# Mutating a nanobody against a DnaA domain protein

The target is a *Tannerella forsythia* protein containing the C-terminal domain of the chromosomal replication initiator DnaA. The nanobody's site on it is a mostly helical surface that mixes hydrophobic and charged side chains.

Target sequence: MKEWALVNRACRACGVSKEELLSNSRKRDVVVARQMLCYVLRKKGYAWQMCGRVVGRDHATAMHGARVFAEQLSLGETLTVHVWQAFEGANALIASAGDRTCSF

Starting nanobody: QVQLVESGGGLVQPRGSLRLSCAASGFTLGIALISWYRQAPGKEREMVSTIFIRTGITNYSDSVKGRFTISRDNAKNTVYLHMNSLKPEDTAVYYCNAHKGLDFPWGQGTQVTVSS

Structure prediction before any mutation:
Amino acid sequence: MKEWALVNRACRACGVSKEELLSNSRKRDVVVARQMLCYVLRKKGYAWQMCGRVVGRDHATAMHGARVFAEQLSLGETLTVHVWQAFEGANALIASAGDRTCSF
Amino acid sequence: QVQLVESGGGLVQPRGSLRLSCAASGFTLGIALISWYRQAPGKEREMVSTIFIRTGITNYSDSVKGRFTISRDNAKNTVYLHMNSLKPEDTAVYYCNAHKGLDFPWGQGTQVTVSS
Repeated sequence: MKEWALVNRACRACGVSKEELLSNSRKRDVVVARQMLCYVLRKKGYAWQMCGRVVGRDHATAMHGARVFAEQLSLGETLTVHVWQAFEGANALIASAGDRTCSF
Repeated sequence: QVQLVESGGGLVQPRGSLRLSCAASGFTLGIALISWYRQAPGKEREMVSTIFIRTGITNYSDSVKGRFTISRDNAKNTVYLHMNSLKPEDTAVYYCNAHKGLDFPWGQGTQVTVSS
């Protein structure tokens, strides 16, 4: 039950369908959505096997995807940050004069 | 051992203020992305604020916007959460964690209690 709510939330954040997310699609947005979901599920304490099951992959693929997402997030890659912020529901406050231009 | 250690929690009256500290040990904040989370009893841990150490860009959840401010002090290898206008619903254990690699270890957190 919680997992399906998280899948729906990821789909909304990334602009992809559940069918695409669970498919073998290699479209950039769909790949990022799976990777984000694996990363977020792991951060919430889910076992790697469960992360994989949620996105229709084995645990090793889930780990790799989550690692890629974590790396891109820490580097501030634009698409990655955008979808992660949309998923977490956090929006930037203007913290300094320079932050007004944080856009995608 | 790589870790982030939370401190500065306490008991505070509504509309009060606190400053939480998140000290890095075993690594340099440098280019890390650091988030503050909180977990109330019986609830899932939720993110409340994030800072990109490299750029200084910050993000906040809707529930804390305008009341909380995240900041960094690179010389002290520390991130802060300045909490103002505190409400009883802010009562939780507060954790900081890094979006650096996988399974970055969680600290023990620091308890914030806002009396009702």

Every structure and binding effect here is a computer prediction, not a measurement. Numbering is sequential along each chain, with no antibody scheme. All mutations are in the binder, and each mutant is compared with the parent sequence, the best design so far.

## 1. p.Ala98Leu, p.Gly101Tyr, p.Asp103Glu

In CDR3, Ala98's backbone hydrogen-bonds to target Lys43, Gly101 grazes target Tyr39 and Ala70, and Asp103 forms a salt bridge with target Arg42. What happens when all three grow?

Result: The mutant underperforms badly in silico, with no reliable placement on the target. Added bulk may disturb the loop, but no single mutation can be blamed.

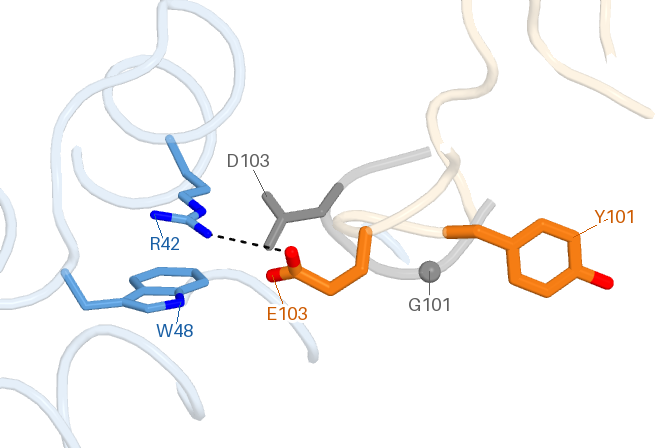
Mutations p.Asp103Glu and p.Gly101Tyr near target Arg42 and Trp48, with old side chains gray, new ones orange and target residues blue. In every panel, a dashed line is a polar contact in that particular model; the description keeps to bonds found in a majority of the models.

## 2. p.Ile31Val, p.Ser35Gly, p.Phe104Leu

Ile31 and Ser35 in CDR1 and Phe104 in CDR3 lightly touch target Ser74, Trp84 and Lys43, respectively. What does trimming them do?

Result: A much weaker binder is expected, and its orientation is uncertain. Such faint contacts do not explain the loss; these residues may support the nanobody's own shape.

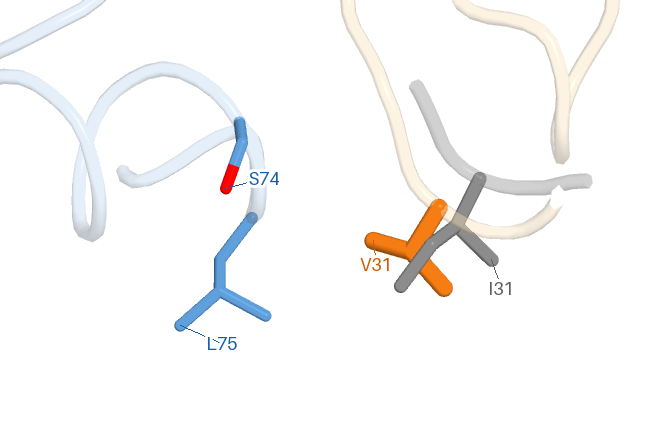
Mutation p.Ile31Val beside target Ser74 and Leu75.

## 3. p.His99Glu

His99 in CDR3 hydrogen-bonds to target Tyr39 and rests against target Tyr39, Leu73 and Trp84. How does glutamate compare?

Result: It underperforms in silico. Glu99 keeps the hydrogen bond and adds a salt bridge to target Lys43, but the ring's packing disappears, as does binder Ala98's bond to that lysine. A charge pair apparently cannot replace a ring among these bulky neighbors.

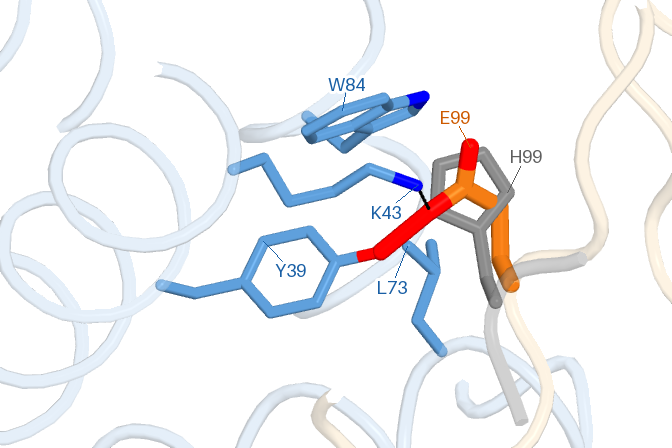
Mutation p.His99Glu among target Tyr39, Lys43, Leu73 and Trp84.

## 4. p.Leu33Ile, p.Ile53Met, p.Ile57Gln

Leu33 in CDR1 lies against target Leu73, while Ile53 and Ile57 in CDR2 make no lasting target contact. How does replacing them fare?

Result: The mutant outperforms in silico and becomes the parent sequence. Ile33 reaches target Leu73 and Trp84, and Gln57 brushes target Gln85. In the binder framework, Glu44 and the Arg45 backbone gain hydrogen bonds to target Tyr46 and Lys44, respectively. Wider hydrophobic contact may help, though the mutations share the credit.

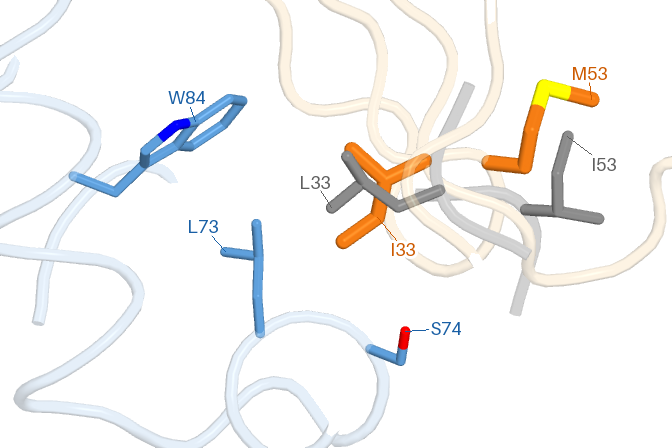
Mutations p.Leu33Ile and p.Ile53Met with target Leu73, Ser74 and Trp84.

## 5. p.Gly101Ile

Gly101 only skims target Tyr39 and Ala70. What does a branched hydrophobic side chain do here?

Result: The mutant is expected to be a far weaker binder. Ile101 finds no stable partner, and binder Arg45 loses its backbone bond to target Lys44. CDR3 may need glycine's small size or backbone freedom.

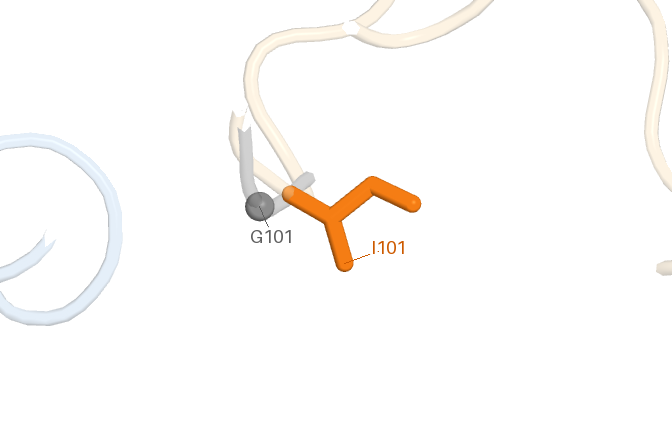
Close-up of p.Gly101Ile, with no target residue near enough to draw.

## 6. p.Ser35Tyr, p.Asn97Gly, p.Asp103Ser

Ser35 grazes target Trp84, Asn97 in CDR3 hydrogen-bonds to target Lys43, and Asp103 pairs with target Arg42. What if the first grows and the others shrink?

Result: This combination underperforms in silico. The nanobody shifts, and Tyr35 hydrogen-bonds to target Trp84 and Glu88, while Gly97 and Ser103 lose contact. Framework bonds to target Tyr46 and Lys44 also vanish, so the losses may outweigh the gains.

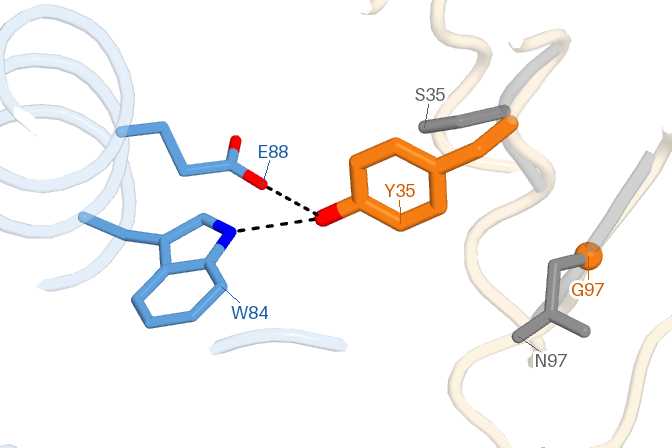
Mutations p.Ser35Tyr and p.Asn97Gly near target Trp84 and Glu88, with the old binder overlaid on the new pose.

## 7. p.Asp103Glu

Asp103 holds a salt bridge to target Arg42. What follows from lengthening it by one carbon?

Result: A stronger binder is expected, and Glu103 joins the parent sequence. The salt bridge is lost, however, and Glu103 has no persistent target contact. The nanobody shifts, giving up its framework bonds to target Tyr46 and Lys44. Binder Tyr37 now hydrogen-bonds to target Lys43 and Glu88, and binder Phe52 reaches target Leu73, so the benefit probably comes from repositioning.

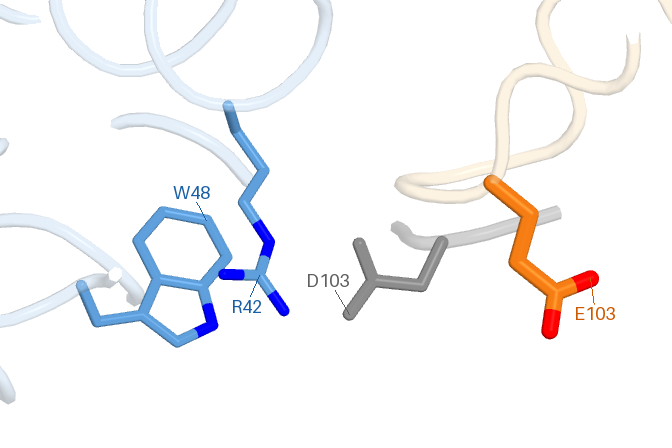
Mutation p.Asp103Glu with target Arg42 and Trp48.

## 8. p.Phe52Asp, p.Thr55Ala, p.Gly101Phe

In CDR2, Phe52 presses on target Leu73, Val81 and Trp84, and Thr55 brushes target Leu75. Gly101 still skims target Tyr39 and Ala70. How does this triple mutant do?

Result: It underperforms by a wide margin in silico, and no dependable complex emerges. Aspartate probably suits the hydrophobic patch poorly, though losing Gly101 could also account for the outcome.

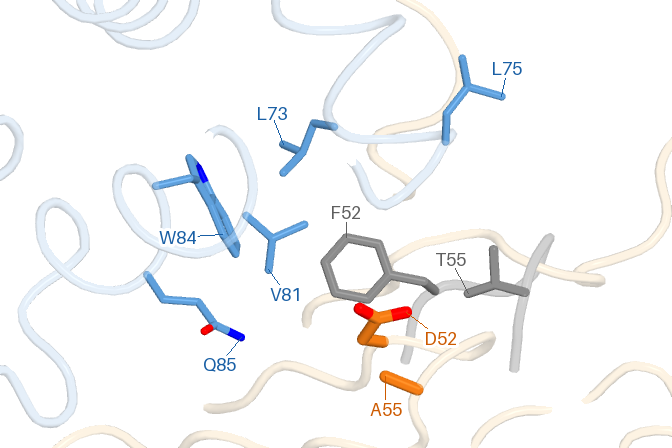
Mutations p.Phe52Asp and p.Thr55Ala with target Leu73, Leu75, Val81 and Trp84.

## 9. p.Ile34Met, p.His99Val, p.Leu102Ile

Ile34 in CDR1 has no regular target partner. His99 contacts target Tyr39, Lys43 and Trp84, while Leu102 in CDR3 nestles among target Tyr39, Trp48, Ala66 and Arg67. What do three hydrophobic replacements bring?

Result: Binding is expected to be much weaker, with no trustworthy placement. Valine cannot make histidine's side-chain hydrogen bonds, and isoleucine branches closer to the backbone than leucine. Either difference could matter.

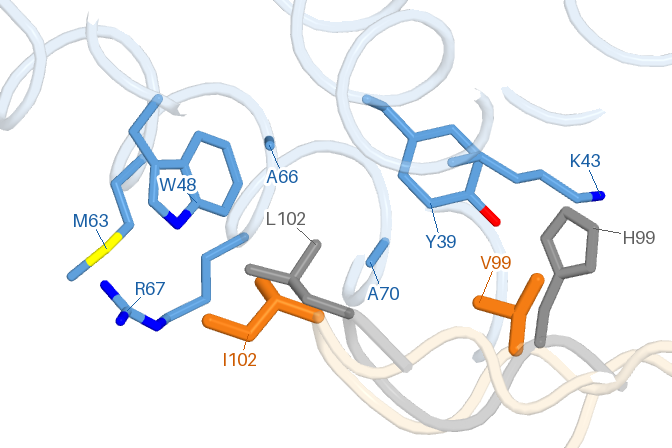
Mutations p.Leu102Ile and p.His99Val with target Tyr39, Lys43, Trp48, Ala66 and Arg67.

## 10. p.Gly101Phe

Gly101 lies just within reach of target Tyr39 and Ala70. What does an aromatic ring do as the only change?

Result: The mutant underperforms severely in silico. Phe101 makes no lasting target contact, and the nanobody moves. Binder Glu44 gains salt bridges to target Lys2 and Lys44, but binder Tyr37 loses both hydrogen bonds. As with isoleucine, the loop seems unable to accommodate bulk.

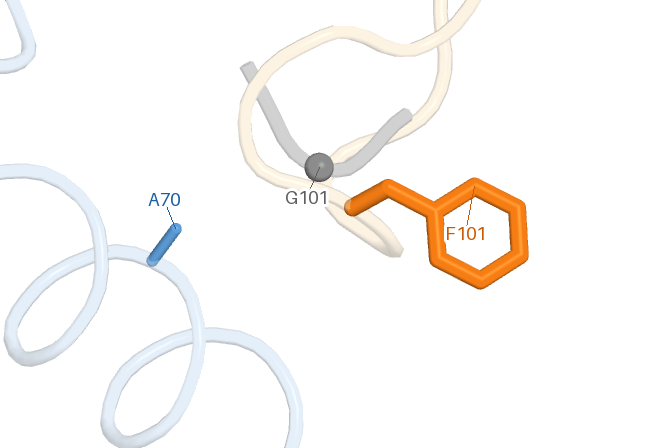
Mutation p.Gly101Phe near target Ala70.

## 11. p.Phe52Arg, p.Arg54Gln, p.Asn59Arg

In CDR2, Phe52 covers target Leu73, Val81 and Trp84, Arg54 leans on target Leu75, and Asn59 hydrogen-bonds to target Gln85. What happens when this loop's charges are rearranged?

Result: A far weaker binder is expected, and its position is unresolved. Charge on the hydrophobic patch is a plausible cause, but the mutations are not tested separately.

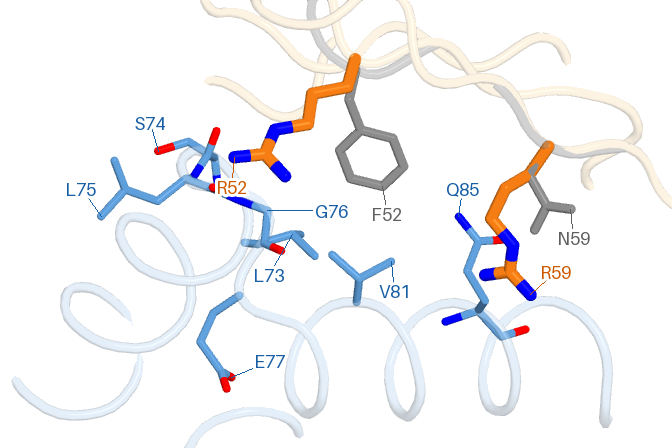
Mutations p.Asn59Arg and p.Phe52Arg overlaid on the parent's pose, near target Leu73, Leu75, Val81 and Gln85.

## 12. p.Ser35Tyr, p.Asn97Leu, p.Leu102His

Ser35 brushes target Trp84, Asn97 bonds to target Lys43, and Leu102 sits among target Tyr39, Trp48, Ala66 and Arg67. How do these changes in size and polarity fare?

Result: In silico, the mutant underperforms heavily and has no convincing docked arrangement. Leu97 cannot offer a side-chain hydrogen bond, and His102 brings polarity to a largely hydrophobic pocket. Both may contribute.

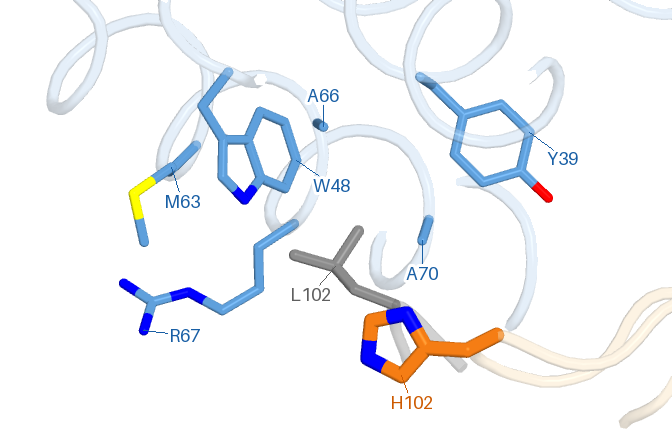
Mutation p.Leu102His among target Tyr39, Trp48, Ala66 and Arg67.

## 13. p.Ile34Met

Ile34 makes no sustained target contact. What does methionine do alone?

Result: The mutant performs about the same in silico, and the parent sequence stays. Met34 also lacks a target partner, suggesting that mutant 9 suffers from its CDR3 mutations.

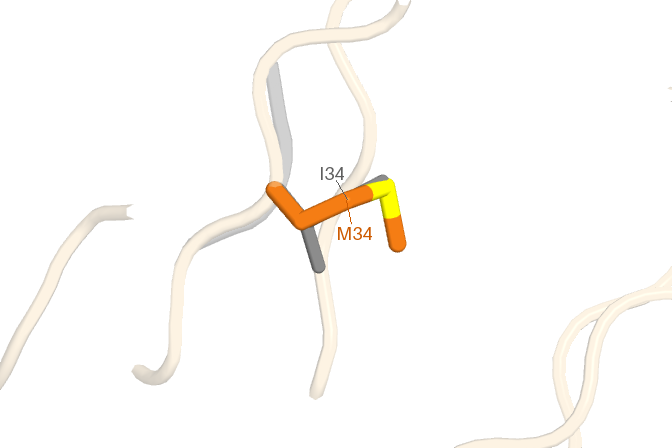
Close-up of p.Ile34Met, with no target residue within drawing range.

## 14. p.Arg54Pro

Arg54 rests on target Leu75. How does a rigid proline compare?

Result: It is expected to give a weaker binder. The nanobody shifts, and Pro54 only grazes target Ser74. Shorter reach or a constrained CDR2 backbone may be responsible.

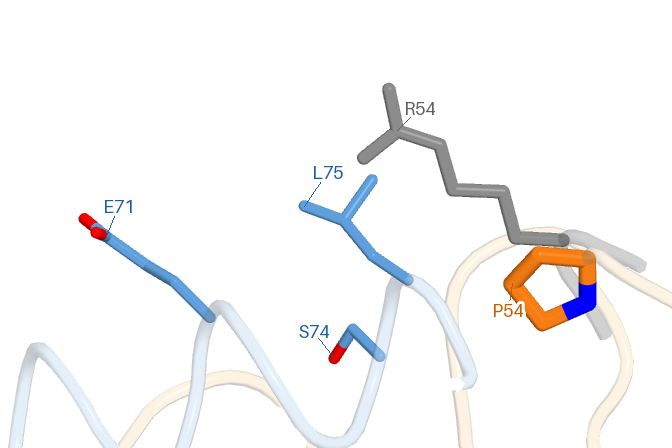
Mutation p.Arg54Pro near target Glu71, Ser74 and Leu75.

## 15. p.Leu102Phe

Leu102 touches target Tyr39, Trp48, Ala66 and Arg67. What does a larger hydrophobic residue do?

Result: Phenylalanine underperforms leucine in silico. It keeps those partners, while binder Ile33 and Met47 gain contact with target Ser74 and Trp84, respectively. The contacts do not explain the decline; leucine's shape may simply fit better.

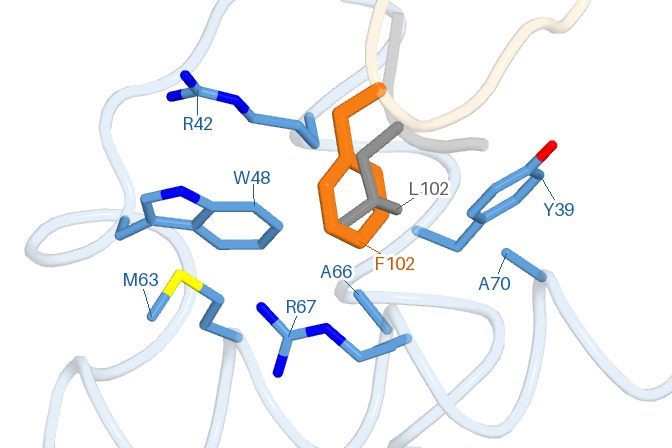
Mutation p.Leu102Phe among target Tyr39, Trp48, Ala66 and Arg67.

## 16. p.Ile33Leu, p.Phe52Tyr, p.Thr58Leu

Ile33 and Phe52 both touch target Leu73 and Trp84, and Phe52 also meets target Val81. Thr58 in CDR2 has no consistent target contact. What is the combined effect?

Result: The mutant outperforms in silico and becomes the parent sequence. Leu33 retains only target Leu73, Leu58 finds no partner, and binder Thr50 loses target Trp84. Tyr52 lies against target Val81 and Gln85 and hydrogen-bonds to the latter. A ring with a polar tip may suit the patch's edge, though its effect is not isolated.

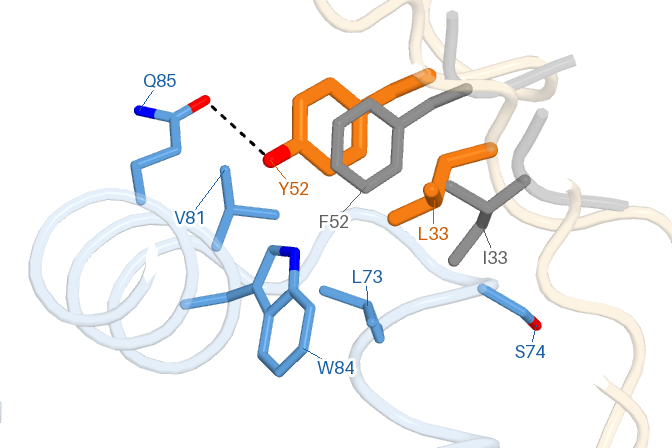
Mutations p.Phe52Tyr and p.Ile33Leu with target Leu73, Val81, Trp84 and Gln85.

## What the predictions favor

Mutant 16 is the best overall, with a confidently modelled interface, and is expected to be a much stronger binder than the starting nanobody. It carries p.Phe52Tyr, p.Ile53Met, p.Ile57Gln, p.Thr58Leu and p.Asp103Glu, with position 33 back to leucine.

Final sequence: QVQLVESGGGLVQPRGSLRLSCAASGFTLGIALISWYRQAPGKEREMVSTIYMRTGQLNYSDSVKGRFTISRDNAKNTVYLHMNSLKPEDTAVYYCNAHKGLEFPWGQGTQVTVSS

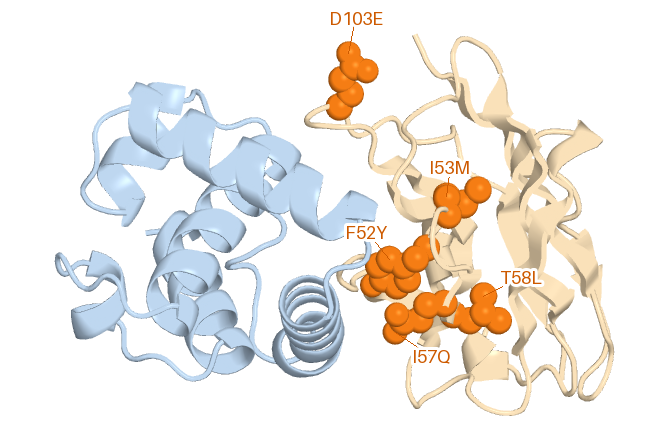
The final complex, with the target pale blue, the binder pale orange and side chains that differ from the start as orange spheres.

In the binder's CDR3, the predictions favor His99 against target Tyr39, Lys43 and Trp84, glycine at 101, and Leu102 in the pocket beside target Trp48. Glutamate is preferred to aspartate at 103, even without a salt bridge.

Elsewhere, they favor leucine or isoleucine at binder position 33 against target Leu73, an aromatic ring at 52 over target Val81, and long Arg54 on target Leu75. The binder's polar Tyr37 and Asn97 supply hydrogen bonds to target Lys43.

The predictions argue against bulk at binder position 101, proline at 54, glutamate at 99 and phenylalanine at 102. Charge at 52 also looks unfavorable, although that evidence comes only from combined mutations.